# Minibinder mutations against 5-carboxymethyl-2-hydroxymuconate delta isomerase

The target is 5-carboxymethyl-2-hydroxymuconate delta isomerase from Streptomyces.

Target sequence: MPHITVDCTAQVRDRLTRRAFTERLNALVVGAVDSAGTCKIFLRAATETFVVGGSGGGAFVHVDIGLLAGRTEEQKGRLSEAVLSLLDELLGADGGGEPVLSVEVRDLAPSYRLSRGGRRMSLPVPAGAVG

Starting binder: DDDIKITEEDLRTLARVFKESGVDAEELRESGEERAPSSVILKALGKLIKARGWEDLIDADELFLFLAENGGFERIAKFIEKL

The predicted pose of the binder on its target:
Amino acid sequence: MPHITVDCTAQVRDRLTRRAFTERLNALVVGAVDSAGTCKIFLRAATETFVVGGSGGGAFVHVDIGLLAGRTEEQKGRLSEAVLSLLDELLGADGGGEPVLSVEVRDLAPSYRLSRGGRRMSLPVPAGAVG
Amino acid sequence: DDDIKITEEDLRTLARVFKESGVDAEELRESGEERAPSSVILKALGKLIKARGWEDLIDADELFLFLAENGGFERIAKFIEKL
Repeated sequence: MPHITVDCTAQVRDRLTRRAFTERLNALVVGAVDSAGTCKIFLRAATETFVVGGSGGGAFVHVDIGLLAGRTEEQKGRLSEAVLSLLDELLGADGGGEPVLSVEVRDLAPSYRLSRGGRRMSLPVPAGAVG
Repeated sequence: DDDIKITEEDLRTLARVFKESGVDAEELRESGEERAPSSVILKALGKLIKARGWEDLIDADELFLFLAENGGFERIAKFIEKL
């Protein structure tokens, strides 16, 4: 399950949620990684933000996408670019200052573990094994 | 009942799908050990999830991690070697 955090300003968060950003982001990432599932998406708004020297009025979005290892740097780069294009589509049409946009795709550490709680998975006992 | 019971036939089905997709036994073992699924491996797991009607219960990443942690890929690799 891809692990995604979105850090932004509160105004930007509200604009993104009104445009089904999390649903579109989920579909984009699932399609790019050939997953038959959903992403964990944490949409977080900072209480204070500072963007030095920009014309964007202090607004920003950063998307961090953690994947299981095994994709190439080219595949991860293409996903970063696709997510950046989605952000530009959703935020660029409003006629305000442009927010600072950034995206990173990274490998989850080998220590990563996932549990859905309350759901049990089992394998069959091997033939000839004594359980 | 939301429990996921993987059967011997499920493991044999995965072995056939992996072999048909060009994934050999050693590639599968290495992917499991390194926790590094390829797109081909994730697609094959997704086919099983769909075939069993598990789309609302688990995803391919979860099934991958479970198989990697519970010796599932070693068992599937042995079935590939017998095909």

All structures and outcomes here are computed predictions, and none rests on a binding measurement.

## The binder's loops and the target's C-terminal tail

With K5H, the binder is predicted to bind as tightly as the reference, meaning the best design so far, initially the starting one. In the N-terminal loop, lysine only grazes target S122, whereas histidine hydrogen-bonds to it. Binder D2 also gains a backbone hydrogen bond to target R119. Neither brings an evident benefit, and the mutation is not kept.

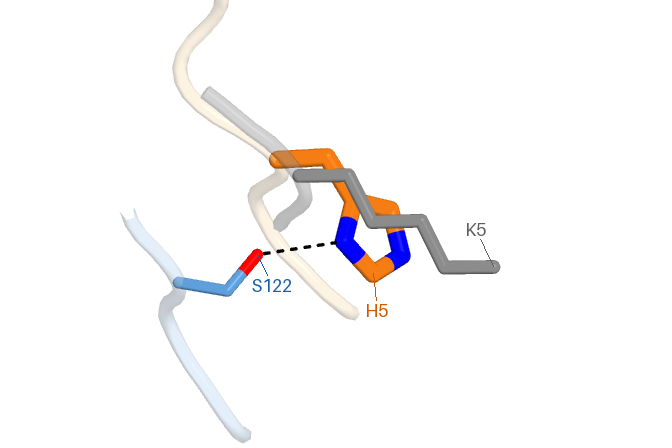
K5H beside target S122, with the old side chain gray, the new one orange and target residues blue, as in all close-ups. Dashes in these pictures mark polar contacts in a single prediction; the text counts only contacts that most of the models share.

For I6D+L57Q+L67Y, the model expects binding to fall, and it finds no reliable binding mode. In the reference, loop residue I6 pairs backbones with target S122 and packs against target L123. Binder L57 lies against target R119, and L67 of helix 4 brushes target L123. Placing a charge beside that leucine may be costly, but no mutation is isolated.

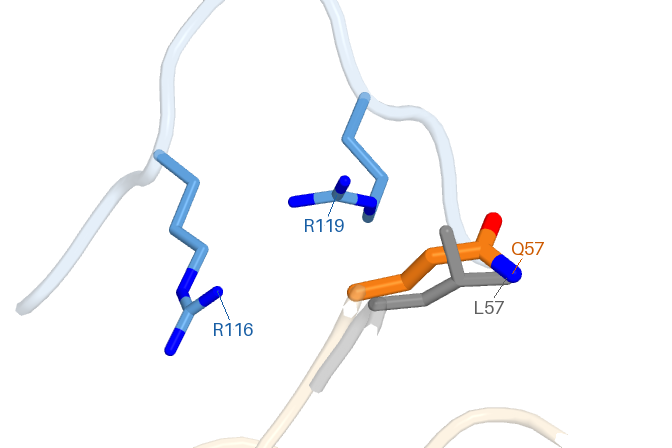
L57Q near target R116 and R119, with the variant overlaid on the reference pose.

The D3E+L57Y+G72I candidate shows no predicted gain or loss. Binder E3 reaches target R120 and S122, Y57 still rests on target R119, and I72 of helix 5 meets target L123. Binder I58, F66 and R75 lose packing with the tail, which may offset these additions.

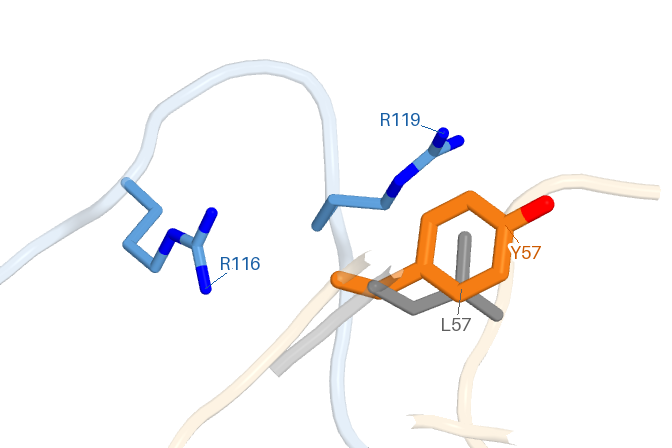
L57Y with target R116 and R119.

## Around target A36, A69 and P124

The modelled interaction of D3P+A36R+G72A keeps the strength of the reference. Binder P3 and A72 turn glancing contacts with target R120 and L123, respectively, into packing. Loop residue R36 sits against target A69 as alanine did, so the long, charged side chain finds no new partner.

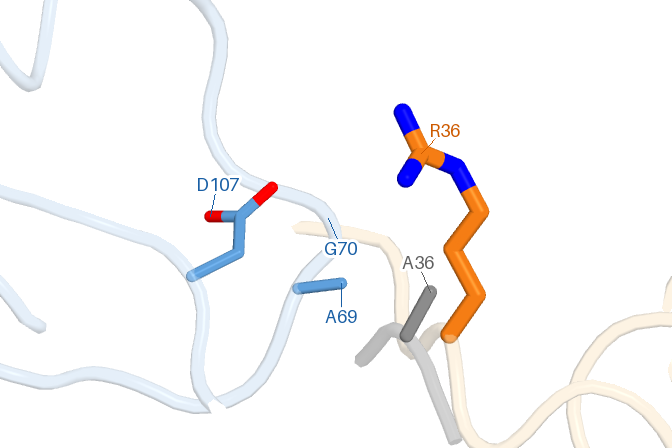
A36R with target A69, G70 and D107.

E8L leaves predicted binding steady. Glutamate in helix 1 scarcely reaches target P124, while leucine packs against it. A nonpolar side chain suits the proline ring, but binder L11 and R75 already contact it, so another neighbor may add little.

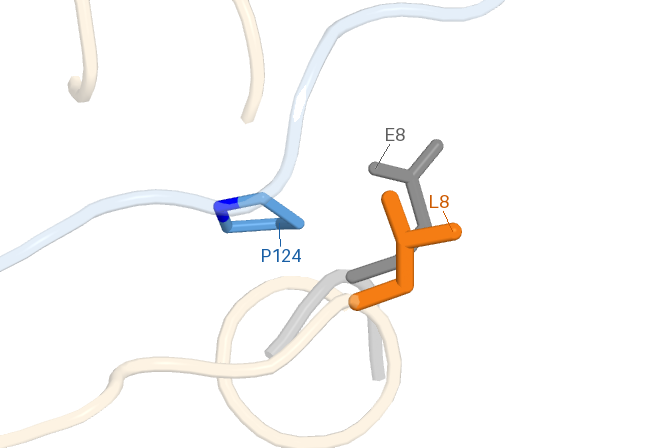
E8L next to target P124.

With K5H+G46Y+F64W, the binder's computed hold on the target is unchanged. Binder H5 again hydrogen-bonds to target S122, and Y46 of helix 3 packs against target A36, which glycine only skimmed. In helix 4, W64 stays as marginal to target L68 as phenylalanine. The extra aromatic bulk seems tolerated but unrewarded.

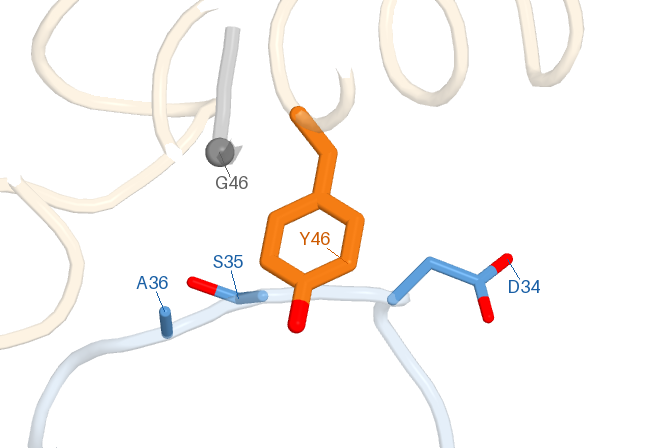
G46Y with target D34, S35 and A36.

With R75Q, the binder appears in the model to bind just as tightly. Glutamine in helix 5 preserves arginine's hydrogen bond to the target P124 backbone and its contact with target P126, losing only the packing on P124. The positive charge seems dispensable.

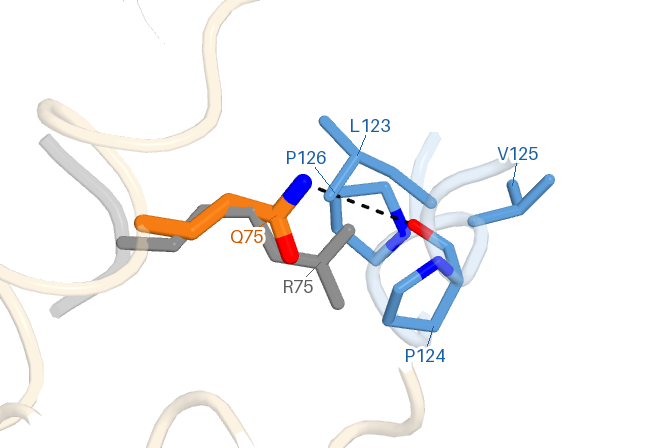
R75Q alongside target L123, P124, V125 and P126.

## Helix 4 and neighboring loops

For D59R+D61A+R75S, the model expects binding to fall sharply and cannot place the binder with confidence. In the reference, loop residue D59 rests on target G37, while D61 of helix 4 hydrogen-bonds to the target M1 backbone and packs against target M1 and L68. Alanine cannot make that side-chain bond, and arginine reverses the neighboring charge. Since position 75 tolerates glutamine, the lost aspartates are the likelier cause, though their effects are not separated.

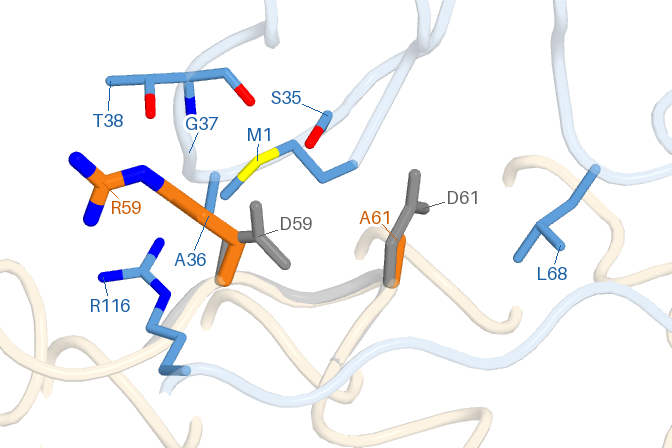
D59R and D61A near target M1, G37 and L68, with the variant overlaid on the reference pose.

The D3E+L67N candidate is predicted to bind neither better nor worse. The longer E3 packs against target R120, and N67, like leucine, hardly contacts target L123. Position 67 apparently need not be hydrophobic.

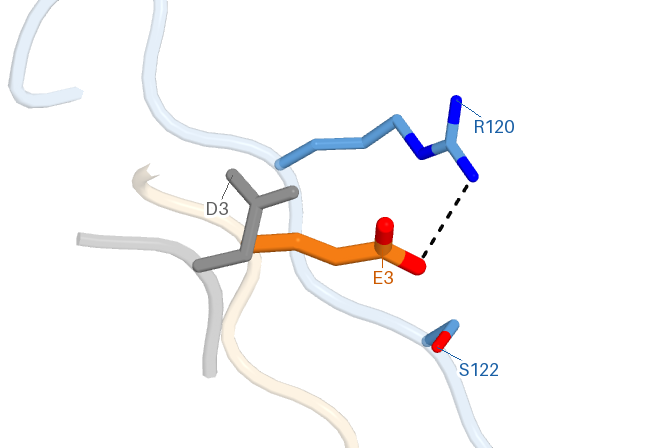
D3E with target R120 and S122.

The predicted interaction of I4K+K43E+D59N loses strength against the reference, and its binding mode is uncertain. Binder I4 normally packs against target R119 and M121 and pairs backbones with target R120 and S122, while K43 of helix 3 lies against target D34. Both substitutions would bring like charges together, and D59N removes a charge near target G37. Any of the three could contribute.

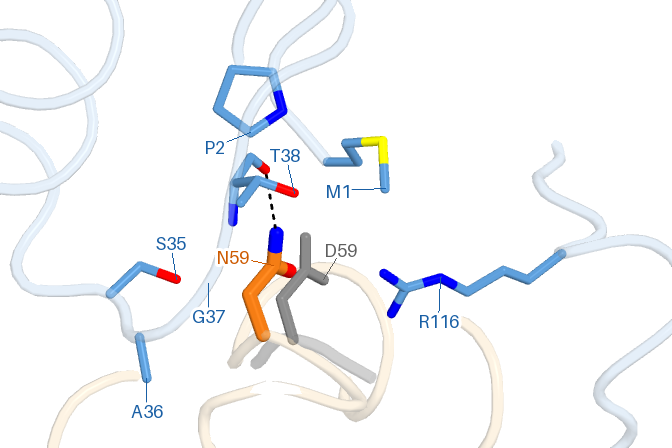
D59N near target M1, A36, G37 and R116.

## Helix 3 and the target's A32–A36 segment

S39N improves predicted binding over the reference. Serine in helix 3 hydrogen-bonds to target D34. Asparagine instead bonds to the target A32 backbone and packs against target V33 and R71, while binder P37 gains a backbone hydrogen bond to R71. The longer amide plausibly bridges parts of the target that serine cannot reach. This candidate becomes the reference.

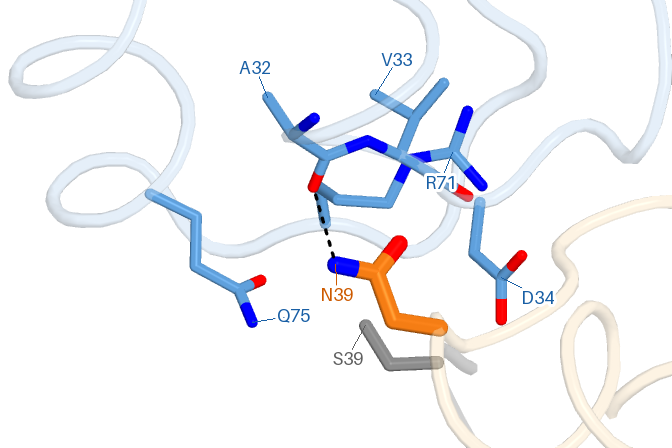
S39N with target A32, V33, D34, R71 and Q75.

With L42M+A60G, the binder's modelled hold tightens. M42 in helix 3 adds target S35 to leucine's light contacts. In helix 4, G60 forms a backbone-to-backbone hydrogen bond with target A36, which alanine only brushed, perhaps because losing the methyl group allows a closer approach. Binder N39 gains hydrogen bonds to target D34 and R71, and binder I49 meets target A36, although binder P37 loses its bond to R71. Neither mutation can be credited alone, and both are carried forward.

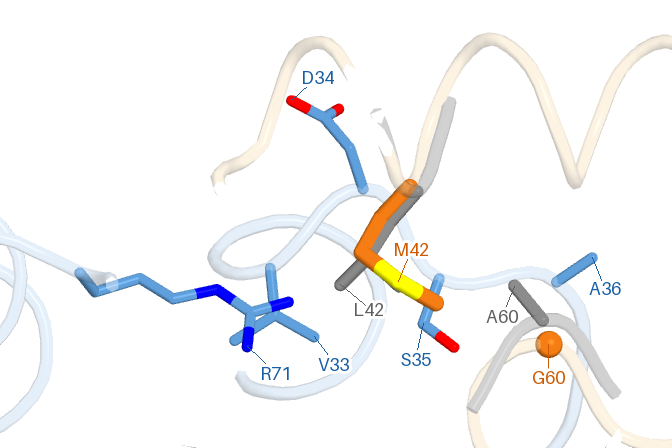
L42M and A60G with target V33, D34, S35, A36 and R71.

## Along the target's R113–P126 stretch

With R35M, the binder is predicted to bind about as tightly as the new reference. Methionine removes this loop's positive charge from beside target R113 but makes only faint contacts. Binder D2 gains a salt bridge with target R119, while binder L65 loses its packing against target L68. The original repulsion may cost little.

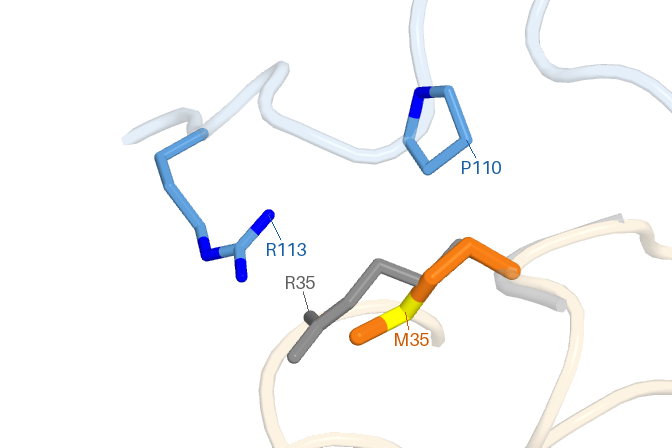
R35M with target P110 and R113.

For R75E, the model expects binding to hold. Glutamate gives up arginine's contacts with target P124 and P126 and finds no stable replacement, while binder L65 gains packing against target R113. Together with R75Q, this suggests that position 75 contributes little.

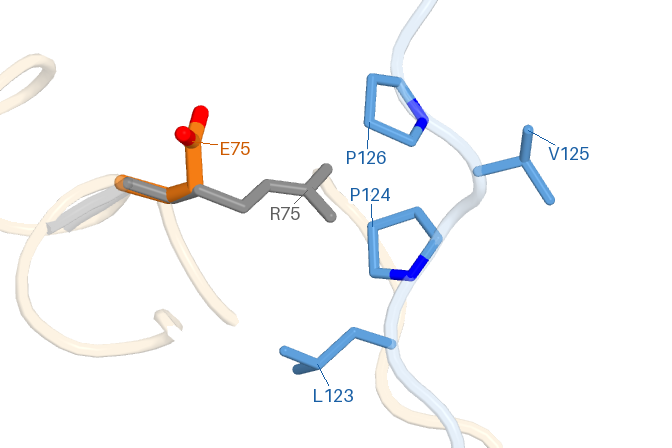
R75E alongside target L123, P124, V125 and P126.

The D3N+I49L+L57T candidate brings no computed gain or loss. Binder N3 stays marginal to target R120, and L49 of helix 3 largely withdraws from target A36. Binder T57 still packs against target R119, while its backbone hydrogen bond shifts from R119 to R116. Reliance on the backbone may explain why position 57 accepts such different side chains.

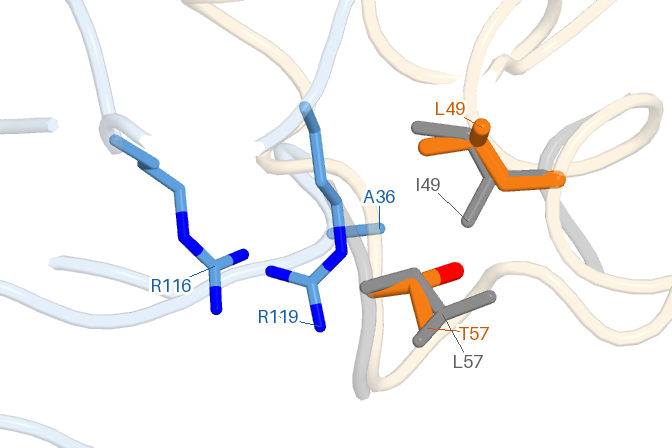
L57T and I49L with target A36, R116 and R119.

The predicted interaction of D2N+I6Y+K43R gains strength over the reference. Binder Y6 retains the backbone pairing with target S122 and spans target M121 as well as L123, a nonpolar surface suited to an aromatic ring. Binder R43 adds a salt bridge to lysine's packing against target D34. Binder N2 stays peripheral, while D3 gains packing against target R120. The ring and the salt bridge are both plausible contributors, but neither is tested alone. All three mutations are kept.

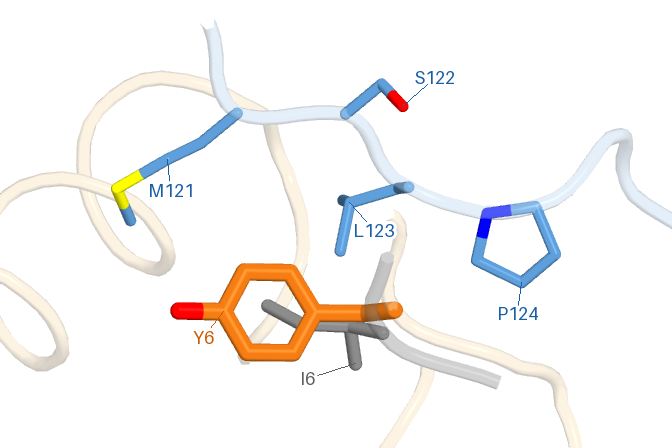
I6Y with target M121, S122, L123 and P124.

## What the predictions favor

The best design combines D2N+I6Y+S39N+L42M+K43R+A60G. It has a confidently modelled interface and is predicted to bind far better than the starting design.

Final binder: DNDIKYTEEDLRTLARVFKESGVDAEELRESGEERAPSNVIMRALGKLIKARGWEDLIDGDELFLFLAENGGFERIAKFIEKL

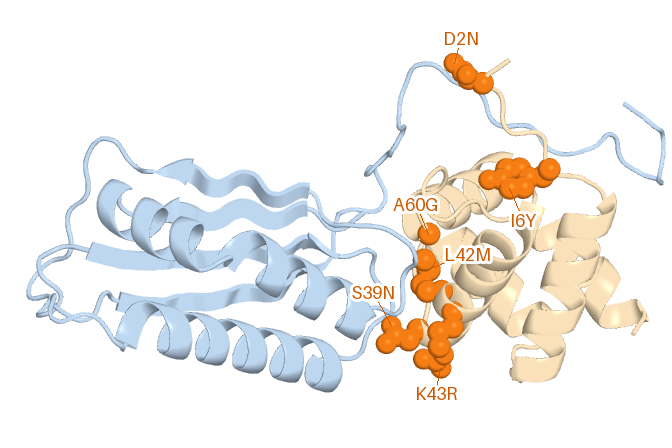
The final complex, with the target pale blue, the binder pale orange and side chains that differ from the start as orange spheres.

Along the target's tail, the predictions favor backbone pairing through binder positions 4 and 6, with hydrophobic or aromatic side chains such as I4, Y6 and F66 covering target M121 and L123. Binder E62 and E69 supply acidic partners for target R119 and R113, and L65 packs against target L68 and Y112, although these three positions are never varied.

At target A32–A36, the clearest preference is asparagine at binder position 39, the only mutation predicted to help on its own. Methionine at 42, arginine at 43 and glycine at 60 are favored within their combinations. Binder D59 and D61, which both hydrogen-bond to the target M1 backbone in the final design, are best retained.

Replacing those aspartates, charging positions 4 or 6, or facing target D34 with an acid at 43 is best avoided, though the evidence comes only from combined mutations. The substitutions tried at binder positions 3, 5, 8, 35 and 75 offer little predicted benefit, even when they add contacts.